Our target is the transcription antitermination protein NusB from Gammaproteobacteria: MARRRAVQALYQGEIMDQSVNEIKLNFLEDSKQAEVDHAYFYHLLEEVSNHRDSIDARLAGCLDRDLATVDPVERAVLRLGAYELEYQTDTPTRVVLDESIEMSRLFGAEEAYRFVNGVLDRLATVLGRKTGSDV

We start from this 75-residue helical minibinder: SREEEKKEFILFRLKILKEFLKKSPKKDKKAEEIVEENIGFIFDYIDDGDFSEEDREELIEELEEVLELLDKFLQ

Here is the predicted structure of the unmutated complex.
């Protein structure tokens, strides 16, 4: 739940050109904010925004095209997944990839999940987060 | 359900575009480009999505509202 709301917040912030504080104020008024997810949602929103340039540089190294040409929703999914792969090492890589694929299947075009999975899987390899199994 | 979540998110994207147009200076070319690009992605998602006829009609009506706002924005 926190991840999906973070994607929404990141999308909104990019379209509306809002600061992190402006985004937070809008989402405090949203009746869908569940109490248990508040801390992780705010954590994701703040941390992805604070690391934006580093995250985008990481993603650019794993992309075959300009990140700016990607659907803004898919860009938000990629940024969130990239943050979790690099900075949330307690979250298993498989969980990050599976959640990112699911968000892409919910929010993006029919084939977008393959793109998201490919980019984040490559990033996981670059970051040394692959377990070394056959895949 | 997954279909309900998809519909809800498309409505959210359309709501954000409406709010963006209302806050943007009239005839702003950058705002026009942002909205047009996003409408393109949203339309493709509605077109490719596995929605009921009723849900598809509702989503298209909401998208048409955004297009009407864009037309007024450019006048």
């Amino acid at each position: 739940m926190a991840r999906r709301r973070a994607v929404q917040a990141l999308y909104q912030g990019e379209i509306m050109d809002q600061s992190v504080n402006e985004i937070k104020l809008n989402f405090l008024e949203d009746s869908k904010q569940a109490e248990v997810d508040h801390a992780y949602f705010y954590h994701l929103l703040e941390e992805v925004s604070n690391h934006r340039d580093s995250i985008d540089a990481r993603l650019a190294g794993c992309l075959d095209r300009d990140l700016a040409t990607v659907d803004p929703v898919e860009r938000a999914v990629l940024r969130l997944g990239a943050y979790e792969l690099e900075y949330q090492t307690d979250t298993p890589t498989r969980v990050v990839l599976d959640e990112s694929i699911e968000m892409s299947r919910l929010f993006g075009a029919e084939e977008a999940y393959r793109f998201v999975n490919g980019v984040l899987d490559r990033l996981a390899t670059v970051l040394g987060r692959k377990t070394g199994s056959d895949v | 359900s997954r279909e309900e979540e998809k519909k809800e998110f498309i409505l959210f994207r359309l709501k954000i575009l409406k709010e963006f147009l209302k806050k943007s200076p009239k005839k702003d070319k950058k705002a026009e480009e942002i909205v047009e690009e996003n409408i393109g992605f949203i339309f493709d998602y509605i077109d490719d999505g596995d929605f009921s006829e009723e849900d598809r009609e509702e989503l298209i009506e909401e998208l048409e509202e955004v297009l009407e706002l864009l037309d007024k924005f450019l006048q």

The site is mostly helical. The target offers a largely nonpolar stretch around Y11, I15 and M16, with Q8, Q12 and F27 nearby. Then come D71, P72 and V73, and a segment from R105 through L106 and F107 into a loop. The binder meets these with its first two helices.

All the structures and outcomes here are computed, with no assay behind them. Every change is in the binder, and each variant is compared with the baseline, the best design so far.

We begin with E8Y, L17V and F41L. E8 forms a salt bridge with the target's K32, L17 grazes its Y11 and I15, and F41 rests on its D71 and P72. The model says this combination likely disfavors complex formation, so we keep the starting design. Tyrosine finds no steady partner, valine only grazes Y11, and leucine holds D71 but loses P72. Losing either the salt bridge or the ring against proline could explain the result.

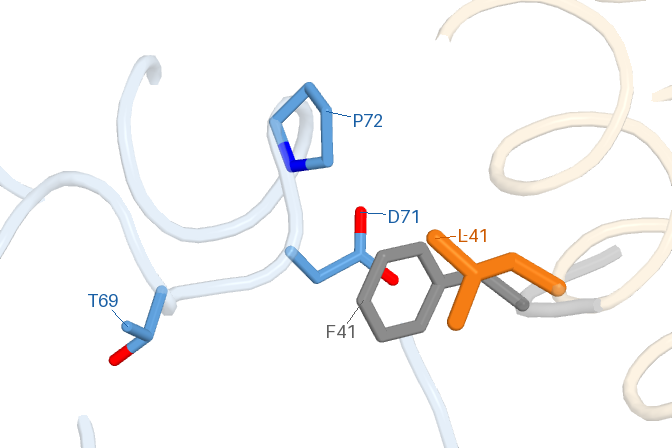
F41L near target T69, D71 and P72, with the old side chain gray, the new one orange and target residues blue. Each close-up shows one of several predicted models, with close polar atoms joined by dashes; the text goes by what most predictions agree on, which may be fewer bonds.

Now take K6R, F20L and N38E. K6 lies against the target's L106, F20 covers its I15 and M16, and N38 hydrogen-bonds to its Y11. What follows for predicted binding is enhancement, and this becomes the baseline. Arginine keeps L106, leucine keeps only M16, and the binder's K23 gains a hydrogen bond to the M16 backbone. The longer glutamate still bonds to Y11 and also packs against Y11 and I15, despite the negative D71 nearby. That extra reach may help, but the changes share the credit.

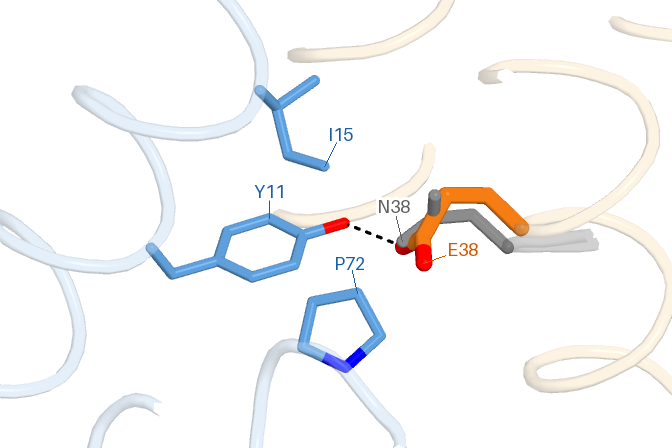
N38E beside target Y11, I15 and P72.

Next is E19N, where glutamate leans on the target's M16. Assuming the binder acquires it, we expect a complex about as stable as before, so E19 stays. Asparagine leans on M16 too, suggesting that this contact needs no charge.

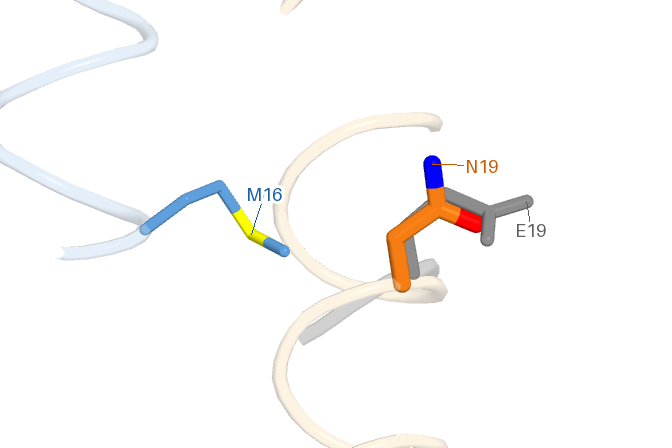
E19N beside target M16.

Consider Y45Q, in the second helix, where tyrosine lies against the target's G108 and A109. This variant is a keeper, predicted to bind better, and becomes the baseline. Glutamine hydrogen-bonds to the backbone of the target's F107. Exposed backbone at a helix end may suit a flexible amide better than a bulky ring.

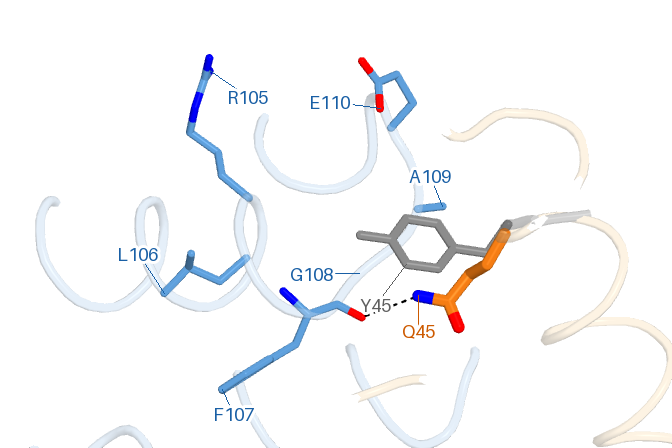
Y45Q beside target residues R105 through E110.

With I16V, we trim a side chain nestled among the target's Y11, Q12, I15 and M16. This likely leaves complex formation unaffected in the model, and the baseline stands. Valine reaches the same residues, so the extra carbon seems dispensable.

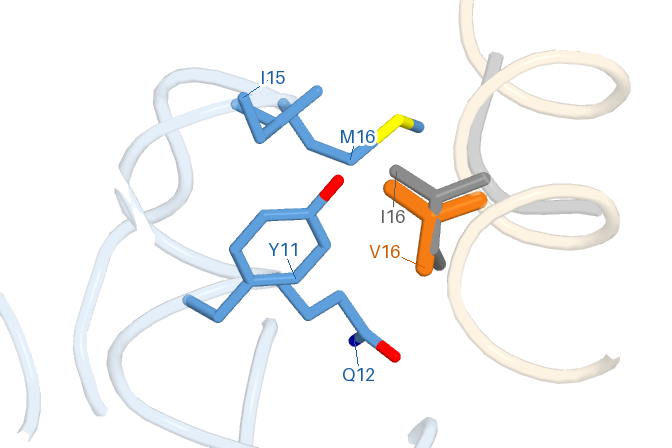
I16V among target Y11, Q12, I15 and M16.

The binder is now changed by R2E, E4Q and E38N. R2 pairs with the target's E102, E4 has no steady partner, and E38 bonds to the target's Y11 while packing on Y11, I15 and P72. We get no net effect on computed binding and carry nothing forward. Position 2 trades its salt bridge for contact with the target's L106, and Q4 stays unengaged. Asparagine keeps the hydrogen bond but loses the packing, which cautions us against crediting the earlier gain to E38 alone.

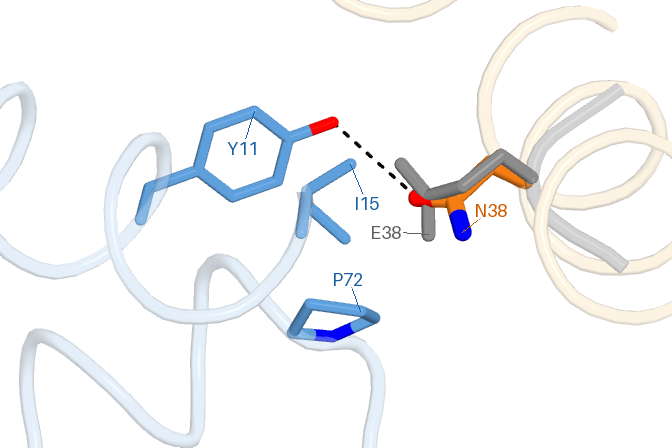
E38N near target Y11, I15 and P72.

Now L17D, Q45M and D48L. L17 brushes the target's I15, Q45 bonds to its F107 backbone, and D48 brushes its E110. With these changes, the modelled complex is about as stable as before, and the baseline holds. All the new side chains make only glancing contact, and the binder's E38 slips off the target's P72. The backbone bond is gone at no net cost, so perhaps removing tyrosine mattered as much as adding glutamine.

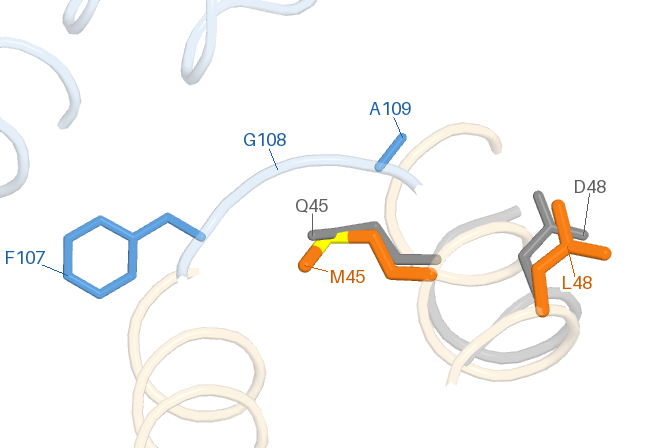
Q45M and D48L near target F107, G108 and A109.

Let's look at R2D, I16V and I39A. R2 has its salt bridge to the target's E102, I16 sits in the patch around the target's Y11, and I39 has no steady contact. The prediction is better binding, so we keep all three as the baseline. Aspartate forms a salt bridge with the target's R105 and touches L106, though it sits near the like-charged E102 and the binder's E5 loses L106. Valine keeps the same neighbors, and alanine stays unengaged. Since I16V alone was neutral, the new charge pairing is a tempting explanation. But glutamate here brought no gain in other company, and we cannot exclude I39A.

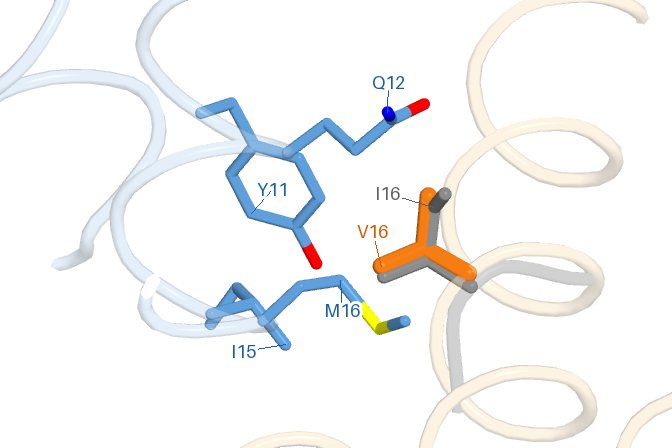
I16V with target Y11, Q12, I15 and M16 around it.

Then comes K23A, shortening a lysine that rests on the target's M16. Computed complex formation is likely unaffected, and we retain lysine. Alanine hardly reaches M16, so this peripheral contact appears to contribute little.

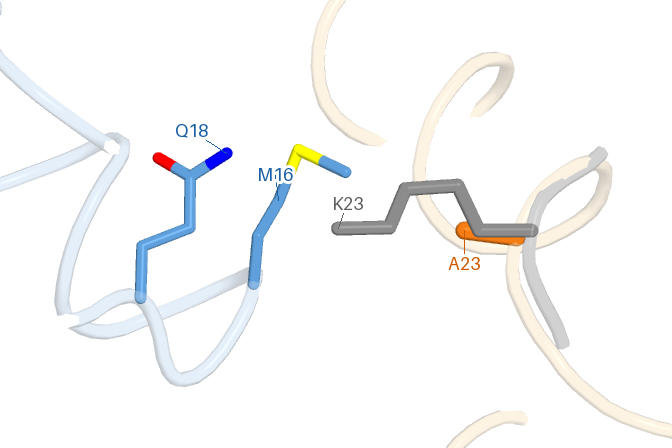
K23A near target M16 and Q18.

Next we have F43Y, E53D and E57Q, none at a position in steady contact with the target. No net effect on binding is predicted, and the baseline stays. The new residues also remain off the interface, which probably explains it, although the binder's E5 picks up packing on the target's R4 and F107.

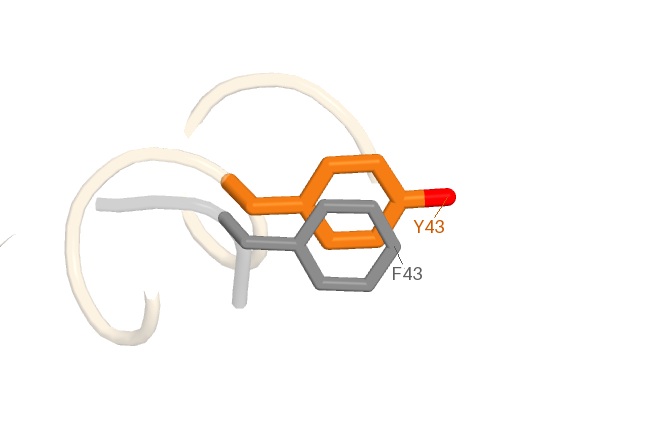
F43Y, with no target residue close enough to draw.

E19N returns on the present baseline, where glutamate still touches the target's M16. If the binder acquires it, predicted stability of the complex is about the same, and again we keep E19. Asparagine preserves the contact, apparently well enough.

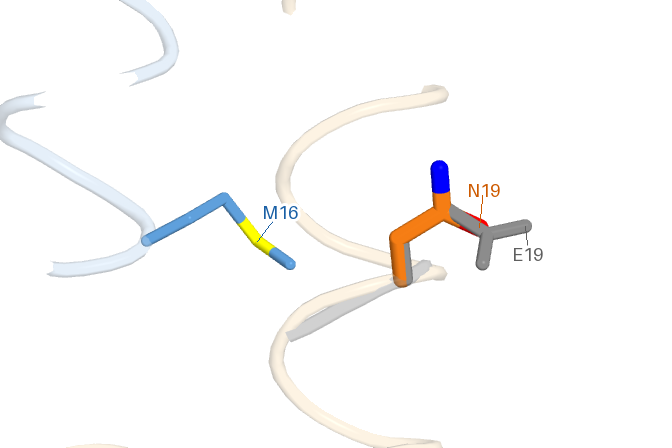
E19N next to target M16.

Now consider D2W, R13L and I34Y. D2 pairs with the target's R105 and touches L106, while I34 packs on its I15. R13 hydrogen-bonds to the target's Y11, lies against Y11 and V73, and forms a salt bridge with D71. We drop this variant, which is predicted to bind far worse. The model cannot place it reliably, so we have no new contacts to read. Leucine cannot supply arginine's polar bonds, a plausible cause, but losing D2 or adding two large rings could also matter.

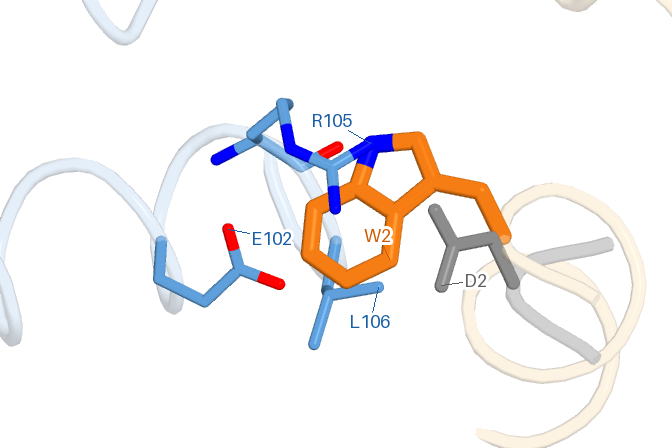
D2W near target E102, R105 and L106, with the variant laid onto the baseline's pose.

We turn to R6W, F9I and F12L. R6 bonds to the target's R105 backbone and packs on L106. F9 lies against the target's Q8, V73 and F107, and F12 against its Q8, Y11 and F27. In the model, these changes likely disfavor complex formation by a wide margin, and we discard them. Tryptophan keeps arginine's contacts and adds a bond to the L106 backbone, and the binder's E5 regains L106. But isoleucine reaches only F107, and leucine only Q8. That points to the lost rings, whose breadth the smaller side chains seem unable to replace.

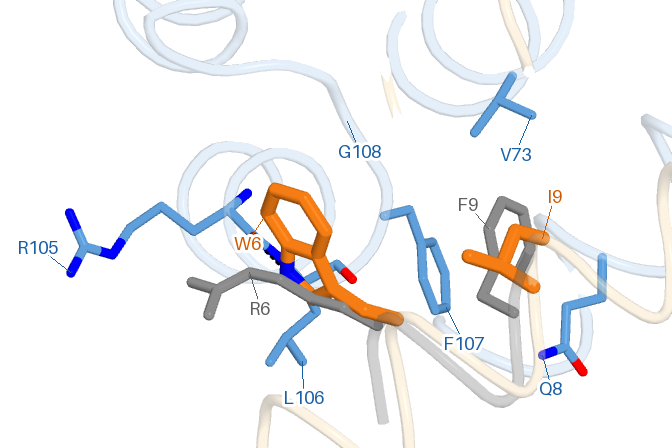
R6W and F9I near target Q8, V73 and R105 through G108.

Here the binder is changed by R6Q, L17I and E19V. R6 holds the target's R105 backbone and L106, L17 skims its I15, and E19 touches its M16. The computed result is no net effect on binding, so the baseline remains. Glutamine preserves arginine's bond and packing, suggesting the charge is optional. Isoleucine still skims I15, and valine touches M16 and the target's L28. Meanwhile the binder's L20 loses M16 and its E38 loses P72, so small gains and losses may cancel.

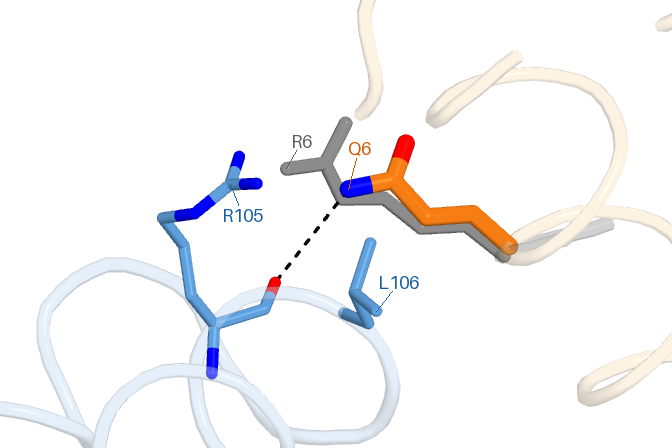
R6Q beside target R105 and L106.

What about F9R, F12N and K30R? F9 covers the target's Q8, V73 and F107, F12 covers its Q8, Y11 and F27, and K30 only brushes its D17. With these, we expect a far less stable complex, and leave them behind. The binder adopts a different pose, with R9 and N12 merely grazing the target's L28 and N26. R30 now engages the target's Y11, V73 and D71, just as R13 does in the baseline. That spot seems to welcome arginine, while the two rings probably hold the original arrangement in place.

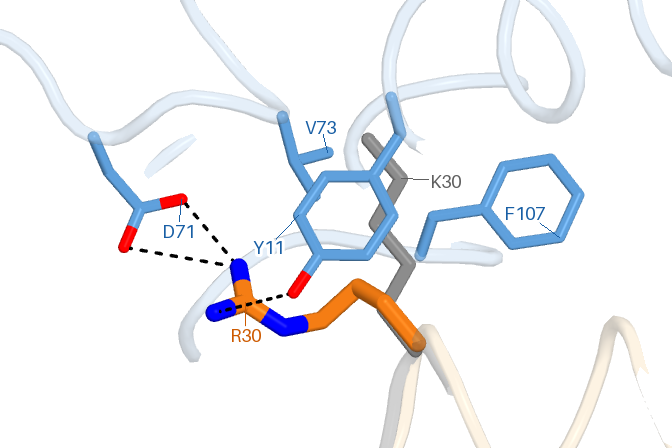
K30R near target Y11, D71, V73 and F107, with the baseline binder laid onto the variant's pose.

Next are F12H, E19S and K23A. F12 packs on the target's Q8, Y11 and F27, while E19 and K23 rest on its M16. This variant is predicted to bind worse, so we drop it. Histidine keeps Q8 and F27, adds a bond to the Q8 backbone and touches the target's Q12, but loses Y11. Serine still contacts M16, and alanine hardly does. Elsewhere, the binder's R6 gains a backbone bond and its D48 nears the like-charged target E110. Given the earlier tolerance at 19 and 23, the smaller, more polar ring is the likeliest cause.

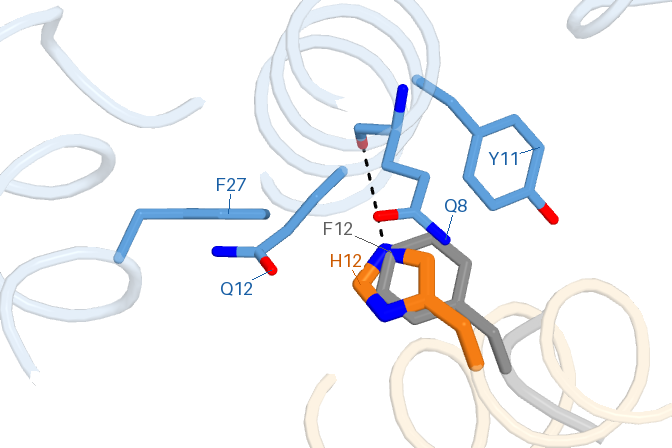
F12H among target Q8, Y11, Q12 and F27.

Now take L17I, E19I and I34L. L17 skims the target's I15, E19 touches its M16, and I34 packs against its I15. The model indicates that this set likely disfavors complex formation, and the baseline stays. The isoleucines keep the old contacts, but L34 only grazes I15, and the binder's L20 loses M16. L17I and that same loss appeared in a neutral variant, so looser packing at 34 is a reasonable suspect, though E19I could contribute.

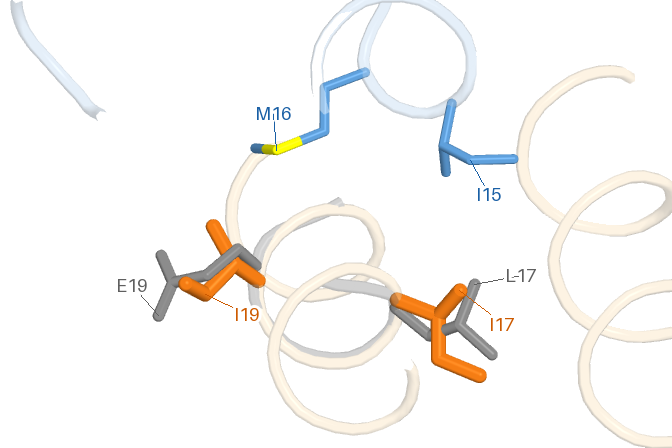
E19I and L17I near target I15 and M16.

Our best design therefore carries R2D, K6R, I16V, F20L, N38E, I39A and Y45Q. Its modelled interface is confident, and it is predicted to bind far better than the start: SDEEERKEFILFRLKVLKELLKKSPKKDKKAEEIVEEEAGFIFDQIDDGDFSEEDREELIEELEEVLELLDKFLQ

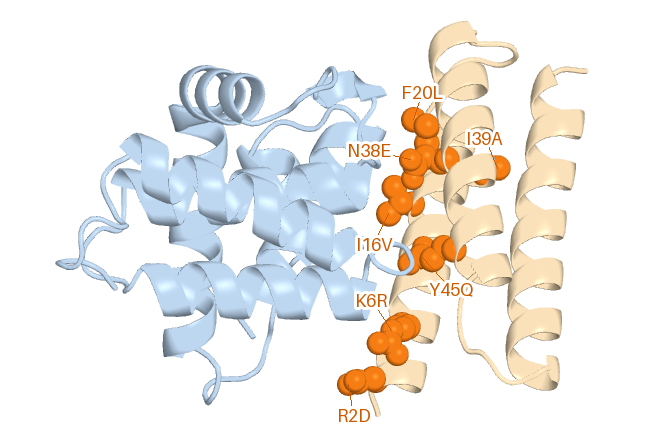
The whole final complex, with the target pale blue, the binder pale orange and side chains that differ from the start as orange spheres.

So what does this target want? The predictions favor a first helix with phenylalanines at 9 and 12, spanning the target's Q8, Y11, F27, V73 and F107, and arginine at 13 to engage its Y11 and D71. Around the target's I15 and M16, they favor valine or isoleucine at binder position 16, leucine at 20 and isoleucine at 34. Most of these preferences come from grouped changes, so they remain inferences.

Toward the target's R105 and L106, the favored design has aspartate at 2 and a backbone hydrogen-bond donor at 6, either arginine or glutamine. Its second helix offers a hydrogen-bonding partner for the target's Y11 at 38, phenylalanine against P72 at 41, and glutamine in preference to tyrosine at 45. Binder positions 19 and 23 look fairly forgiving. Above all, the predictions advise against shrinking the rings at 9 and 12 or making them polar, and against giving up R13, because extra hydrogen bonds elsewhere did not rescue variants that lost the central packing.